The target is a DUF4258 domain-containing protein from Bacillota.

Target, whose residues carry no prefix: MLFDIDDIRRALQEDNIQWSGHVLTRMQQREIKVKDVIKCVLSGEIIEYYSSDYPFPSCLIAGRCDNDKVLHVVCSLGEGNVWMITAYYPNTNEWLEDFKTRRR

Starting antibody Fv, numbered sequentially along its heavy (H:) and light (L:) chains: VH: EVQLQQSGPELVKPGASVKVSCKASGYTFTDYDMYWVKQSHGKSLEWIGYIDPNDGITSYNQKFKGKATLTVDKSSSTAFMHLNSLTSEDSAVYYCARTYSLNVLSLAYWGQGTSVTVSS VL: DIVLTQSPASLAVSLGQRATISCKASQSLLYMMVDSLNWYQQKPGQPPKLLIYAASRLESAIPARFSGSGSGTDFTLNIHPVQEEDAATYYCQQSHTEPQTFGGGTKLEIK

This is the structural model for those sequences.
């Protein structure tokens, strides 16, 4: 939890972004484009940290993409790269209408 | 404590179907994929696939497409695997499992297993 | 699919000695500076139990006599000193590429 959104954005702007086959498969299944993820990271905020993730801590970013939809992006920062883990459109079954607060 | 509790053993005839359940507790069910693994007697483990409880998206090992169907019930935090058109080759122990973390996809938490026996 | 070849298929080791198990992958398992190669212990009638993740990272509840090493395609699980409760079958597994795949297993017996 020693990084912030600006650290992630800096790595992204330097083209230090890595995509696994896993994340690309999930994006395809969910009809999420690379540009949507980039817009989410550039416009959004970190709403959760997962400090025990390996090899690097990861976080959940909530941000807006082209169609004014909120996207959730999970990524980690390490070795000067942003490592994309997953992306999805949140729903109100699990999140409040701000898509930043979990329903209890 | 993460726990995965599976339904009990099944003895079924060829051609029948079976539905194995896996009830999760000790974590937010919708945050992690649920994986399914087959182990035939005296043999290694085979990855069947997974389901994302958040939106129901699945990924299957090609070997199990058409054989296995994965679903979830969010309200009961329960994952299901449906096996159709059973043959003796489907006799195995079936496990549900969850990954270590969102990024580390090693299978850290396992159900106790469900024995499925297909006998004529 | 990535093929994992374990060797030996079985071994018998004296109490207190070293057991060494090899796993060879048909493709590199390296991503994000991490080899996604996992080791499991399975005793009869029990589910597999995660021992090692990321080739060399010991799972928190696992005794330090278990260790993993290797990178890329060649990996090793070591058990030293071997104890009676270590009699089990050991599997390597890759979580790098779908479908995830398992090695054929190695049965360890205490002689």

All structures here are computed, and every verdict on binding comes from a predicted interface score, not a measurement.

## Mutant 1

Q: What do H:I57V and H:N103L do to the starting design?

A: Predicted binding is much weaker. Originally, H:Ile57 in CDR-H2 rests against Gln29 and Arg30, while H:Asn103 in CDR-H3 touches Ile85 and hydrogen-bonds to the Tyr54 backbone. The mutant cannot be placed reliably, so contacts cannot explain the drop.

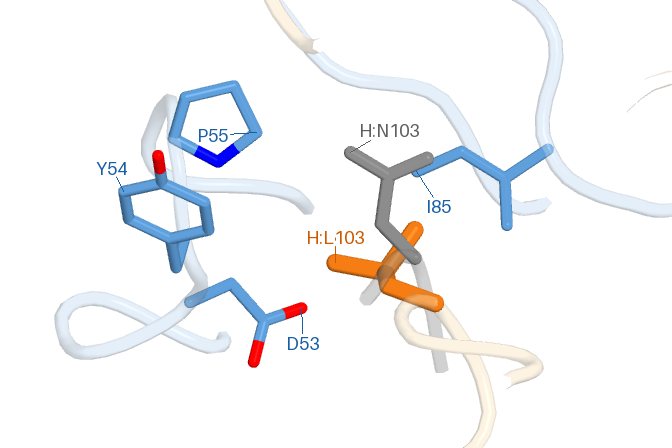
H:N103L near Asp53, Tyr54 and Ile85, with the old side chain gray, the new orange and target residues blue. In every panel, a dashed line is a polar contact in that particular model; only those that persist from model to model count as bonds in the text.

## Mutant 2

Q: How do H:D55V and L:R57K fare?

A: The mutant scores below the start. Valine cannot keep H:Asp55's salt bridge to Arg30, and lysine lacks the flat guanidinium of L:Arg57, which lies against Tyr54. Either could matter, but the new pose is uncertain.

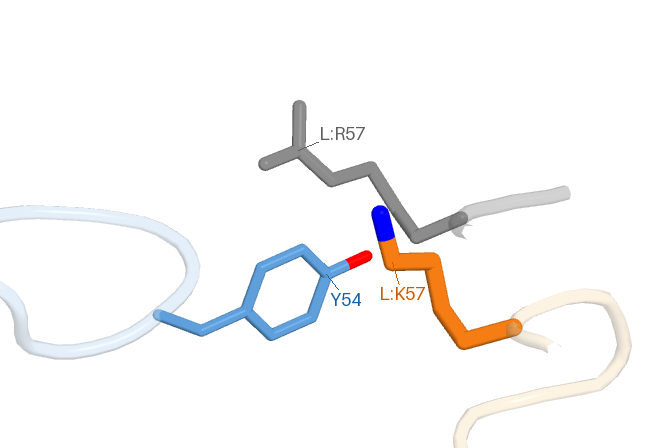
L:R57K beside target Tyr54.

## Mutant 3

Q: What follows from H:N103R with L:M33F?

A: Predicted binding is reduced. Both side chains grow, one by Tyr54 and Ile85, the other in CDR-L1 by Glu79. With no trustworthy pose, the cause stays open and the start remains the running best.

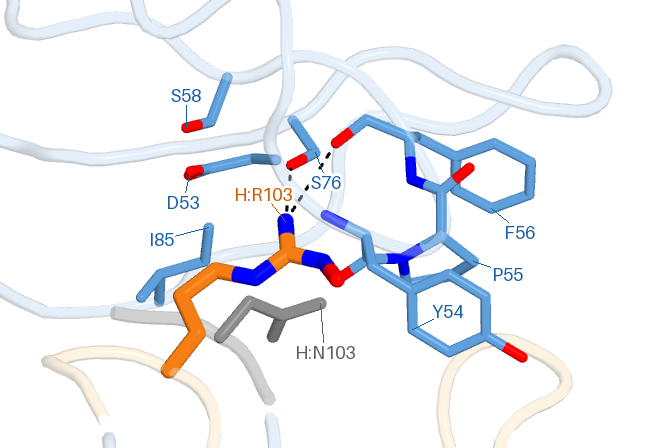
H:N103R near Asp53, Tyr54, Ser76 and Ile85.

## Mutant 4

Q: What happens with H:D31S and H:Y50F?

A: Predicted binding is essentially unchanged. H:Ser31 gives up a salt bridge to Arg102, and H:Phe50 still leans on Arg26 but loses its hydrogen bond. H:Asn54 gains a bond to the Tyr89 backbone, which may compensate. Neither mutation is kept.

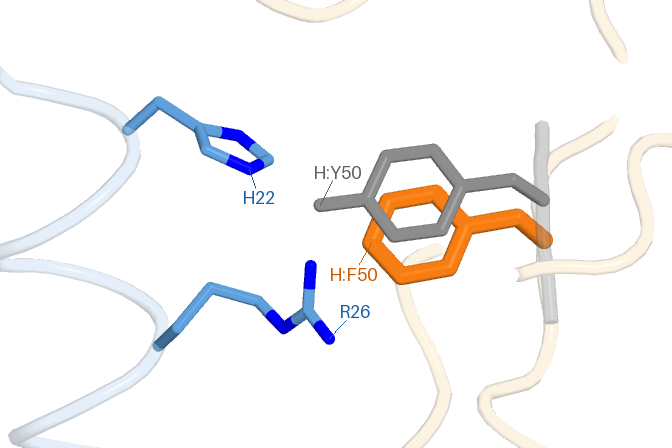
H:Y50F beside His22 and Arg26.

## Mutant 5

Q: How do H:N54Y and L:Y31W compare with the start?

A: The pair is superior by the score and becomes the running best. H:Asn54 only grazed the target, whereas tyrosine reaches Tyr88, Glu94 and Trp95 and hydrogen-bonds to the Asn91 backbone. L:Trp31 loses the old bond to the Ser20 backbone but adds Trp19 to its contacts with Ser20 and Trp83. Both larger side chains plausibly help by covering aromatic surface.

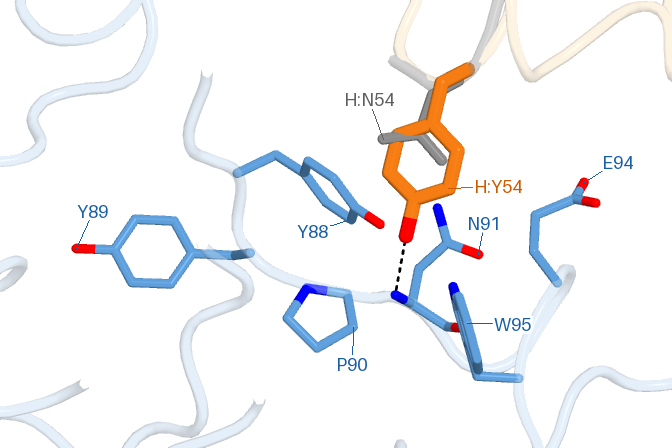
H:N54Y near Tyr88, Asn91, Glu94 and Trp95.

## Mutant 6

Q: What do H:I57V and L:M33F do to the running best?

A: The score holds about level, and neither is retained. The shorter H:Val57 keeps Gln29 but loses Arg30, while L:Phe33 adds Phe56 and Trp83 to its Glu79 contact. The changes may cancel, or both may be mild.

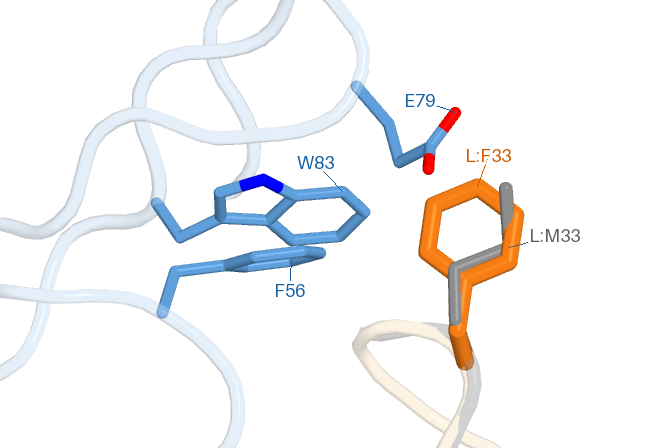
L:M33F near Phe56, Glu79 and Trp83.

## Mutant 7

Q: What is the effect of H:N103R with L:M32N?

A: Predicted binding is weaker. H:Arg103 meets Asp53 and Ile85 and trades the Tyr54 backbone bond for one to Ser76, while H:Val104 leaves Tyr54. L:Asn32 hydrogen-bonds to Trp83 but loses methionine's contact with Pro55. The new polar bonds may not repay looser packing on this loop.

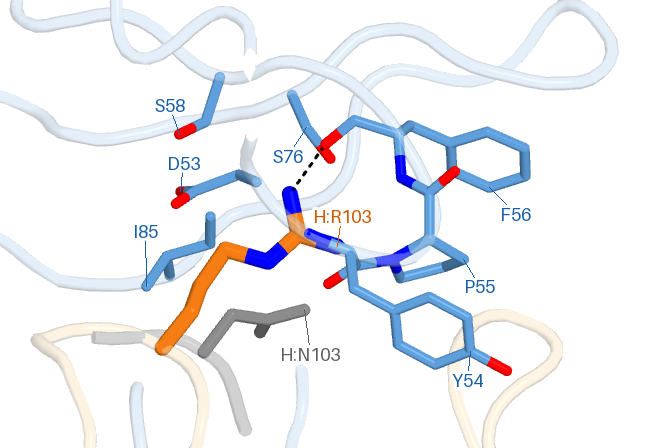
H:N103R near Asp53, Tyr54, Ser76 and Ile85.

## Mutant 8

Q: Where do H:D52A and L:R57Q leave the design?

A: Predicted binding is improved, and both are carried forward. H:Ala52 forfeits salt bridges to Arg26 and Arg30. In CDR-L2, L:Gln57 stays against Tyr54 and adds a hydrogen bond, and L:Tyr53 also gains contact there. Burying a charge costs hydration, so H:Asp52 may have contributed little, with H:Asp33 and H:Asp55 already serving those arginines. The two effects cannot be separated.

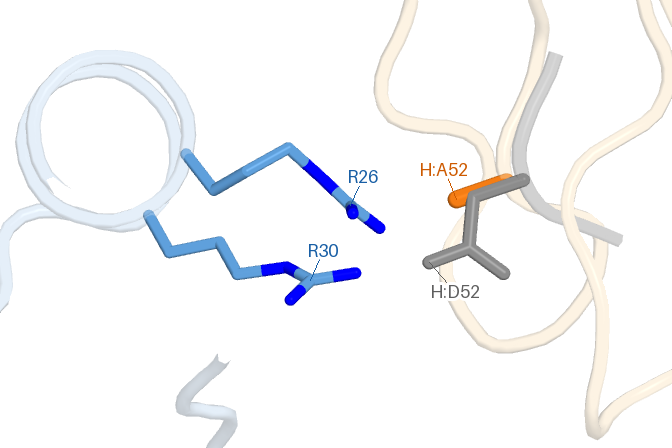
H:D52A beside Arg26 and Arg30.

## Mutant 9

Q: What comes of H:T30S and H:D55N?

A: This mutant scores far below the running best. H:Ser30 keeps its hydrogen bond to Glu94 but loses packing, and neutral H:Asn55 loses the Arg30 salt bridge. H:Tyr35 gains a bond to Arg26, but bonds from H:Tyr54 to Asn91 and H:Thr58 to Gln29 vanish. Together with mutant 2, this suggests that Arg30 needs an acidic partner.

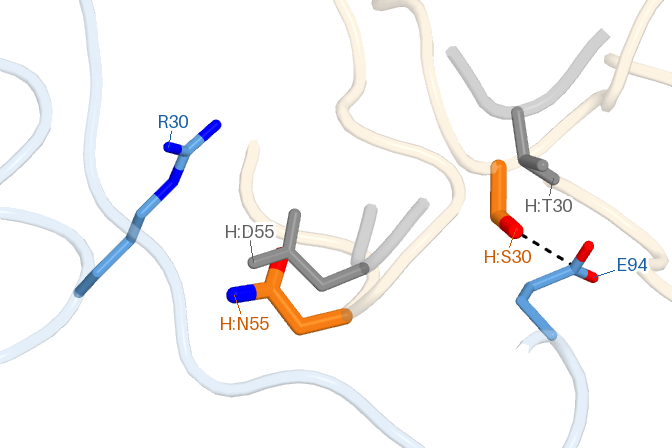
H:T30S and H:D55N with Glu94 and Arg30.

## Mutant 10

Q: How does the design respond to H:N103I and H:L105I?

A: It is inferior by the score. H:Ile103 touches Asp53 and Ile85 without bonding to Tyr54, and H:Ile105 loses leucine's contact with His22. H:Ser101 also parts from Asp53, and H:Leu102 from target Tyr50. CDR-H3 seems to fit less well overall.

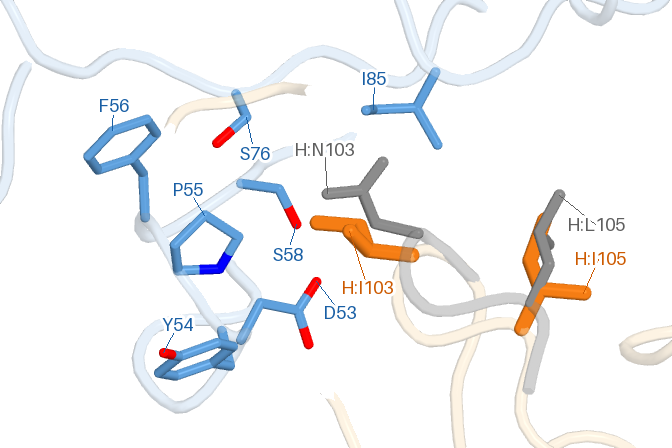
H:N103I and H:L105I, with target residues including Asp53, Tyr54 and Ile85.

## Mutant 11

Q: What about H:Y50E with H:N103V?

A: Predicted binding is about the same, so the running best stands. H:Glu50 gives up His22 but forms a salt bridge with Arg26. H:Val103 touches Asp53 and Ile85, and CDR-H3 sheds the same contacts as in mutant 10. Those contacts are therefore not indispensable, though the new bridge may mask their loss.

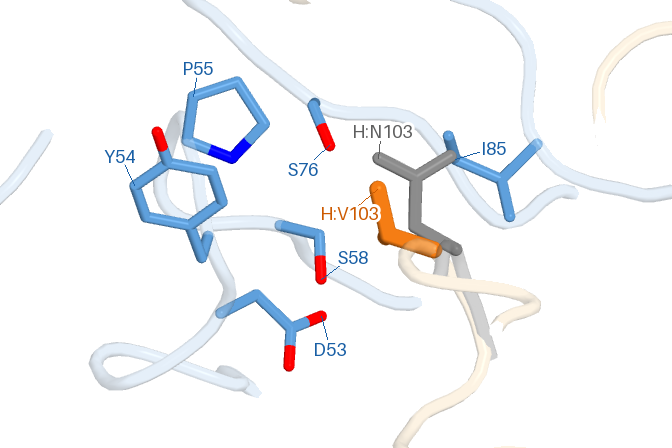
H:N103V near Asp53, Tyr54 and Ile85.

## Mutant 12

Q: What do H:A52D and L:M32S bring?

A: Predicted binding is reduced. H:Asp52 restores both arginine salt bridges, while H:Tyr54 swaps contact with Pro90 for a Tyr89 backbone bond. L:Met32, here touching Gln18 and Trp83, becomes a serine that reaches only Trp83. The result fits the idea that these bridges add little, though serine could share the blame.

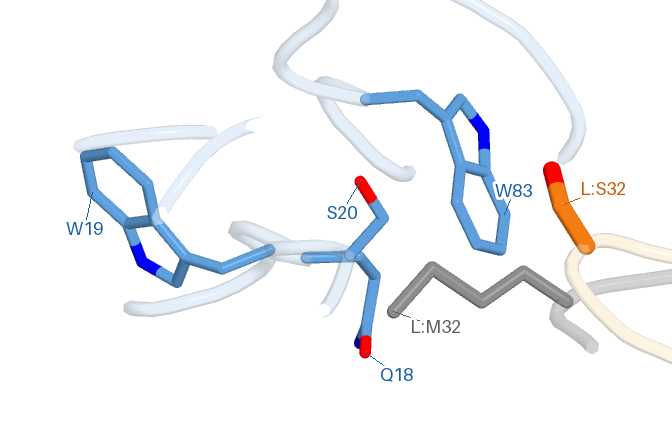
L:M32S near Gln18 and Trp83.

## Mutant 13

Q: How do H:S101R and H:L102I affect the prediction?

A: Predicted binding is much weaker. H:Arg101 loses serine's hydrogen bond to Asp53 and, despite its opposite charge, hardly meets that residue. H:Ile102 loses target Tyr50. Mutant 11 tolerates losing both contacts, so the bulk or branching of the new side chains may be the real problem.

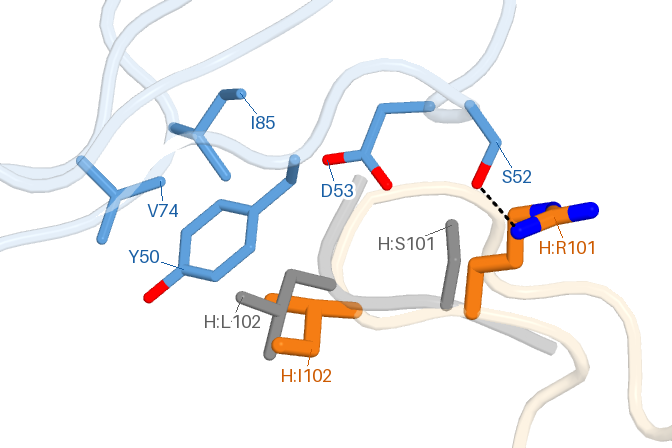
H:S101R and H:L102I near target Tyr50, Ser52 and Asp53.

## Mutant 14

Q: What results from H:Y54R and L:E98D?

A: The mutant scores above the running best and replaces it. H:Arg54 gives up Pro90, Asn91 and Trp95 but stays on Tyr88 and forms a salt bridge with Glu94. In CDR-L3, the shorter L:Asp98 preserves the hydrogen bond to His22. The new charge pair is a plausible cause, despite the like charge of nearby Arg102, but it is not tested alone.

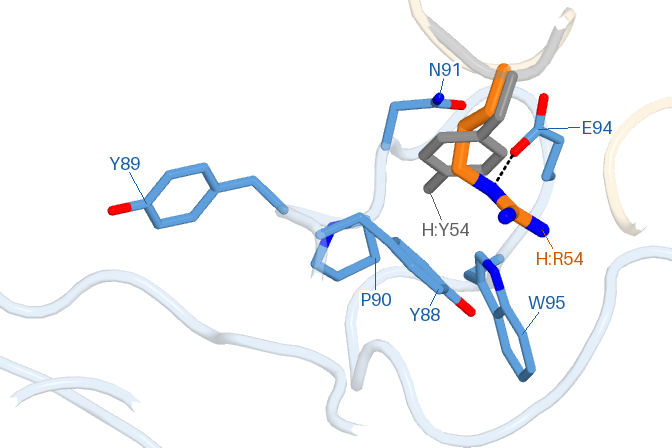
H:Y54R near Tyr88, Asn91, Glu94 and Trp95.

## Mutant 15

Q: How do H:D31K and L:M32F perform?

A: Predicted binding is weaker. H:Lys31 loses the Arg102 salt bridge and lies against target Tyr50. L:Phe32 keeps Trp83 but exchanges Pro55 and Phe56 for Gln18 and Asn81. Since mutant 4 tolerates serine at H:31, the added positive charge or the displaced CDR-L1 packing is a likelier cause than the missing bridge alone.

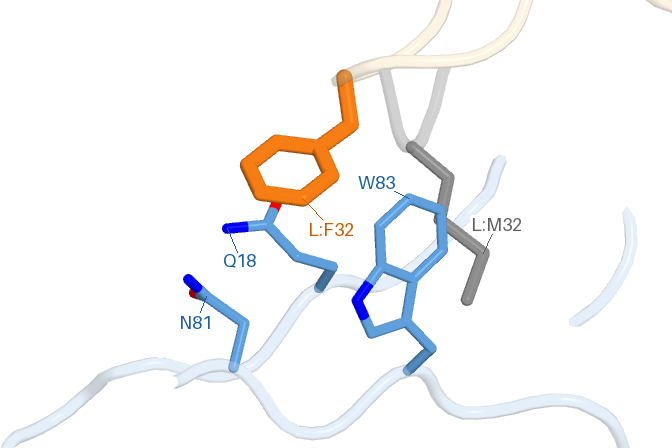
L:M32F near Gln18, Asn81 and Trp83, with the old binder laid onto the new pose.

## Mutant 16

Q: What happens when L:M32S joins L:M33F?

A: Predicted binding is essentially unchanged, and neither is kept. L:Ser32 retains Trp83 but loses Pro55 and Phe56. L:Phe33 adds Trp83 to Glu79, and L:Trp31 gains Gln18. Neighboring rings may make up for the smaller side chain.

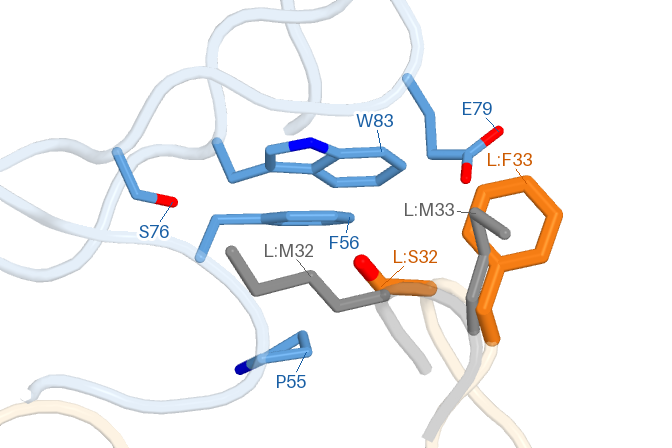
L:M32S and L:M33F near Pro55, Phe56, Glu79 and Trp83.

## What the target wants

The best design is mutant 14, which scores far above the start and carries H:D52A, H:N54R, L:Y31W, L:R57Q and L:E98D.

Final sequence: VH: EVQLQQSGPELVKPGASVKVSCKASGYTFTDYDMYWVKQSHGKSLEWIGYIAPRDGITSYNQKFKGKATLTVDKSSSTAFMHLNSLTSEDSAVYYCARTYSLNVLSLAYWGQGTSVTVSS VL: DIVLTQSPASLAVSLGQRATISCKASQSLLWMMVDSLNWYQQKPGQPPKLLIYAASQLESAIPARFSGSGSGTDFTLNIHPVQEEDAATYYCQQSHTDPQTFGGGTKLEIK

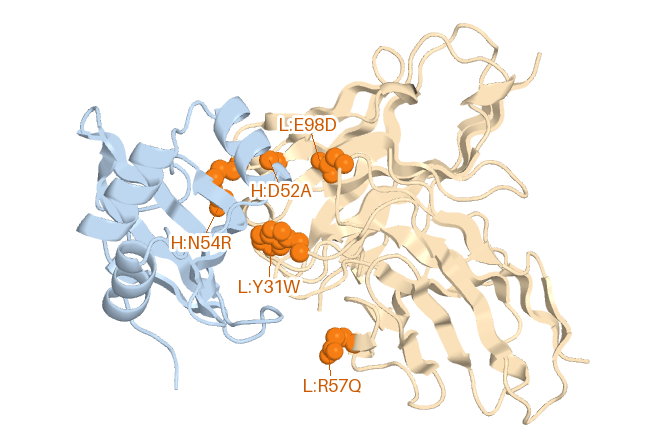
The final complex, with the target pale blue, the binder pale orange and side chains that differ from the start as orange spheres.

Because mutations come in pairs, preferences at single positions are inferences. Around Arg26 and Arg30, the predictions favor acids at H:33 and H:55 with a small neutral residue at H:52. Near Tyr88 and Glu94, they favor a long side chain at H:54, especially arginine.

On the aromatic surfaces, they favor tryptophan at L:31 against Trp19 and Trp83, methionine at L:32 against Pro55 and Phe56, and glutamine at L:57 to bond with Tyr54. Aspartate at L:98 suffices for His22. CDR-H3 is best left with H:Ser101, H:Leu102, H:Asn103 and H:Leu105, as no mutant there improves the score.

The predictions argue against neutralizing H:55, placing lysine at H:31, or putting arginine at H:101 or H:103. They also warn against adding salt bridges for their own sake, since a design can lose them and still score higher.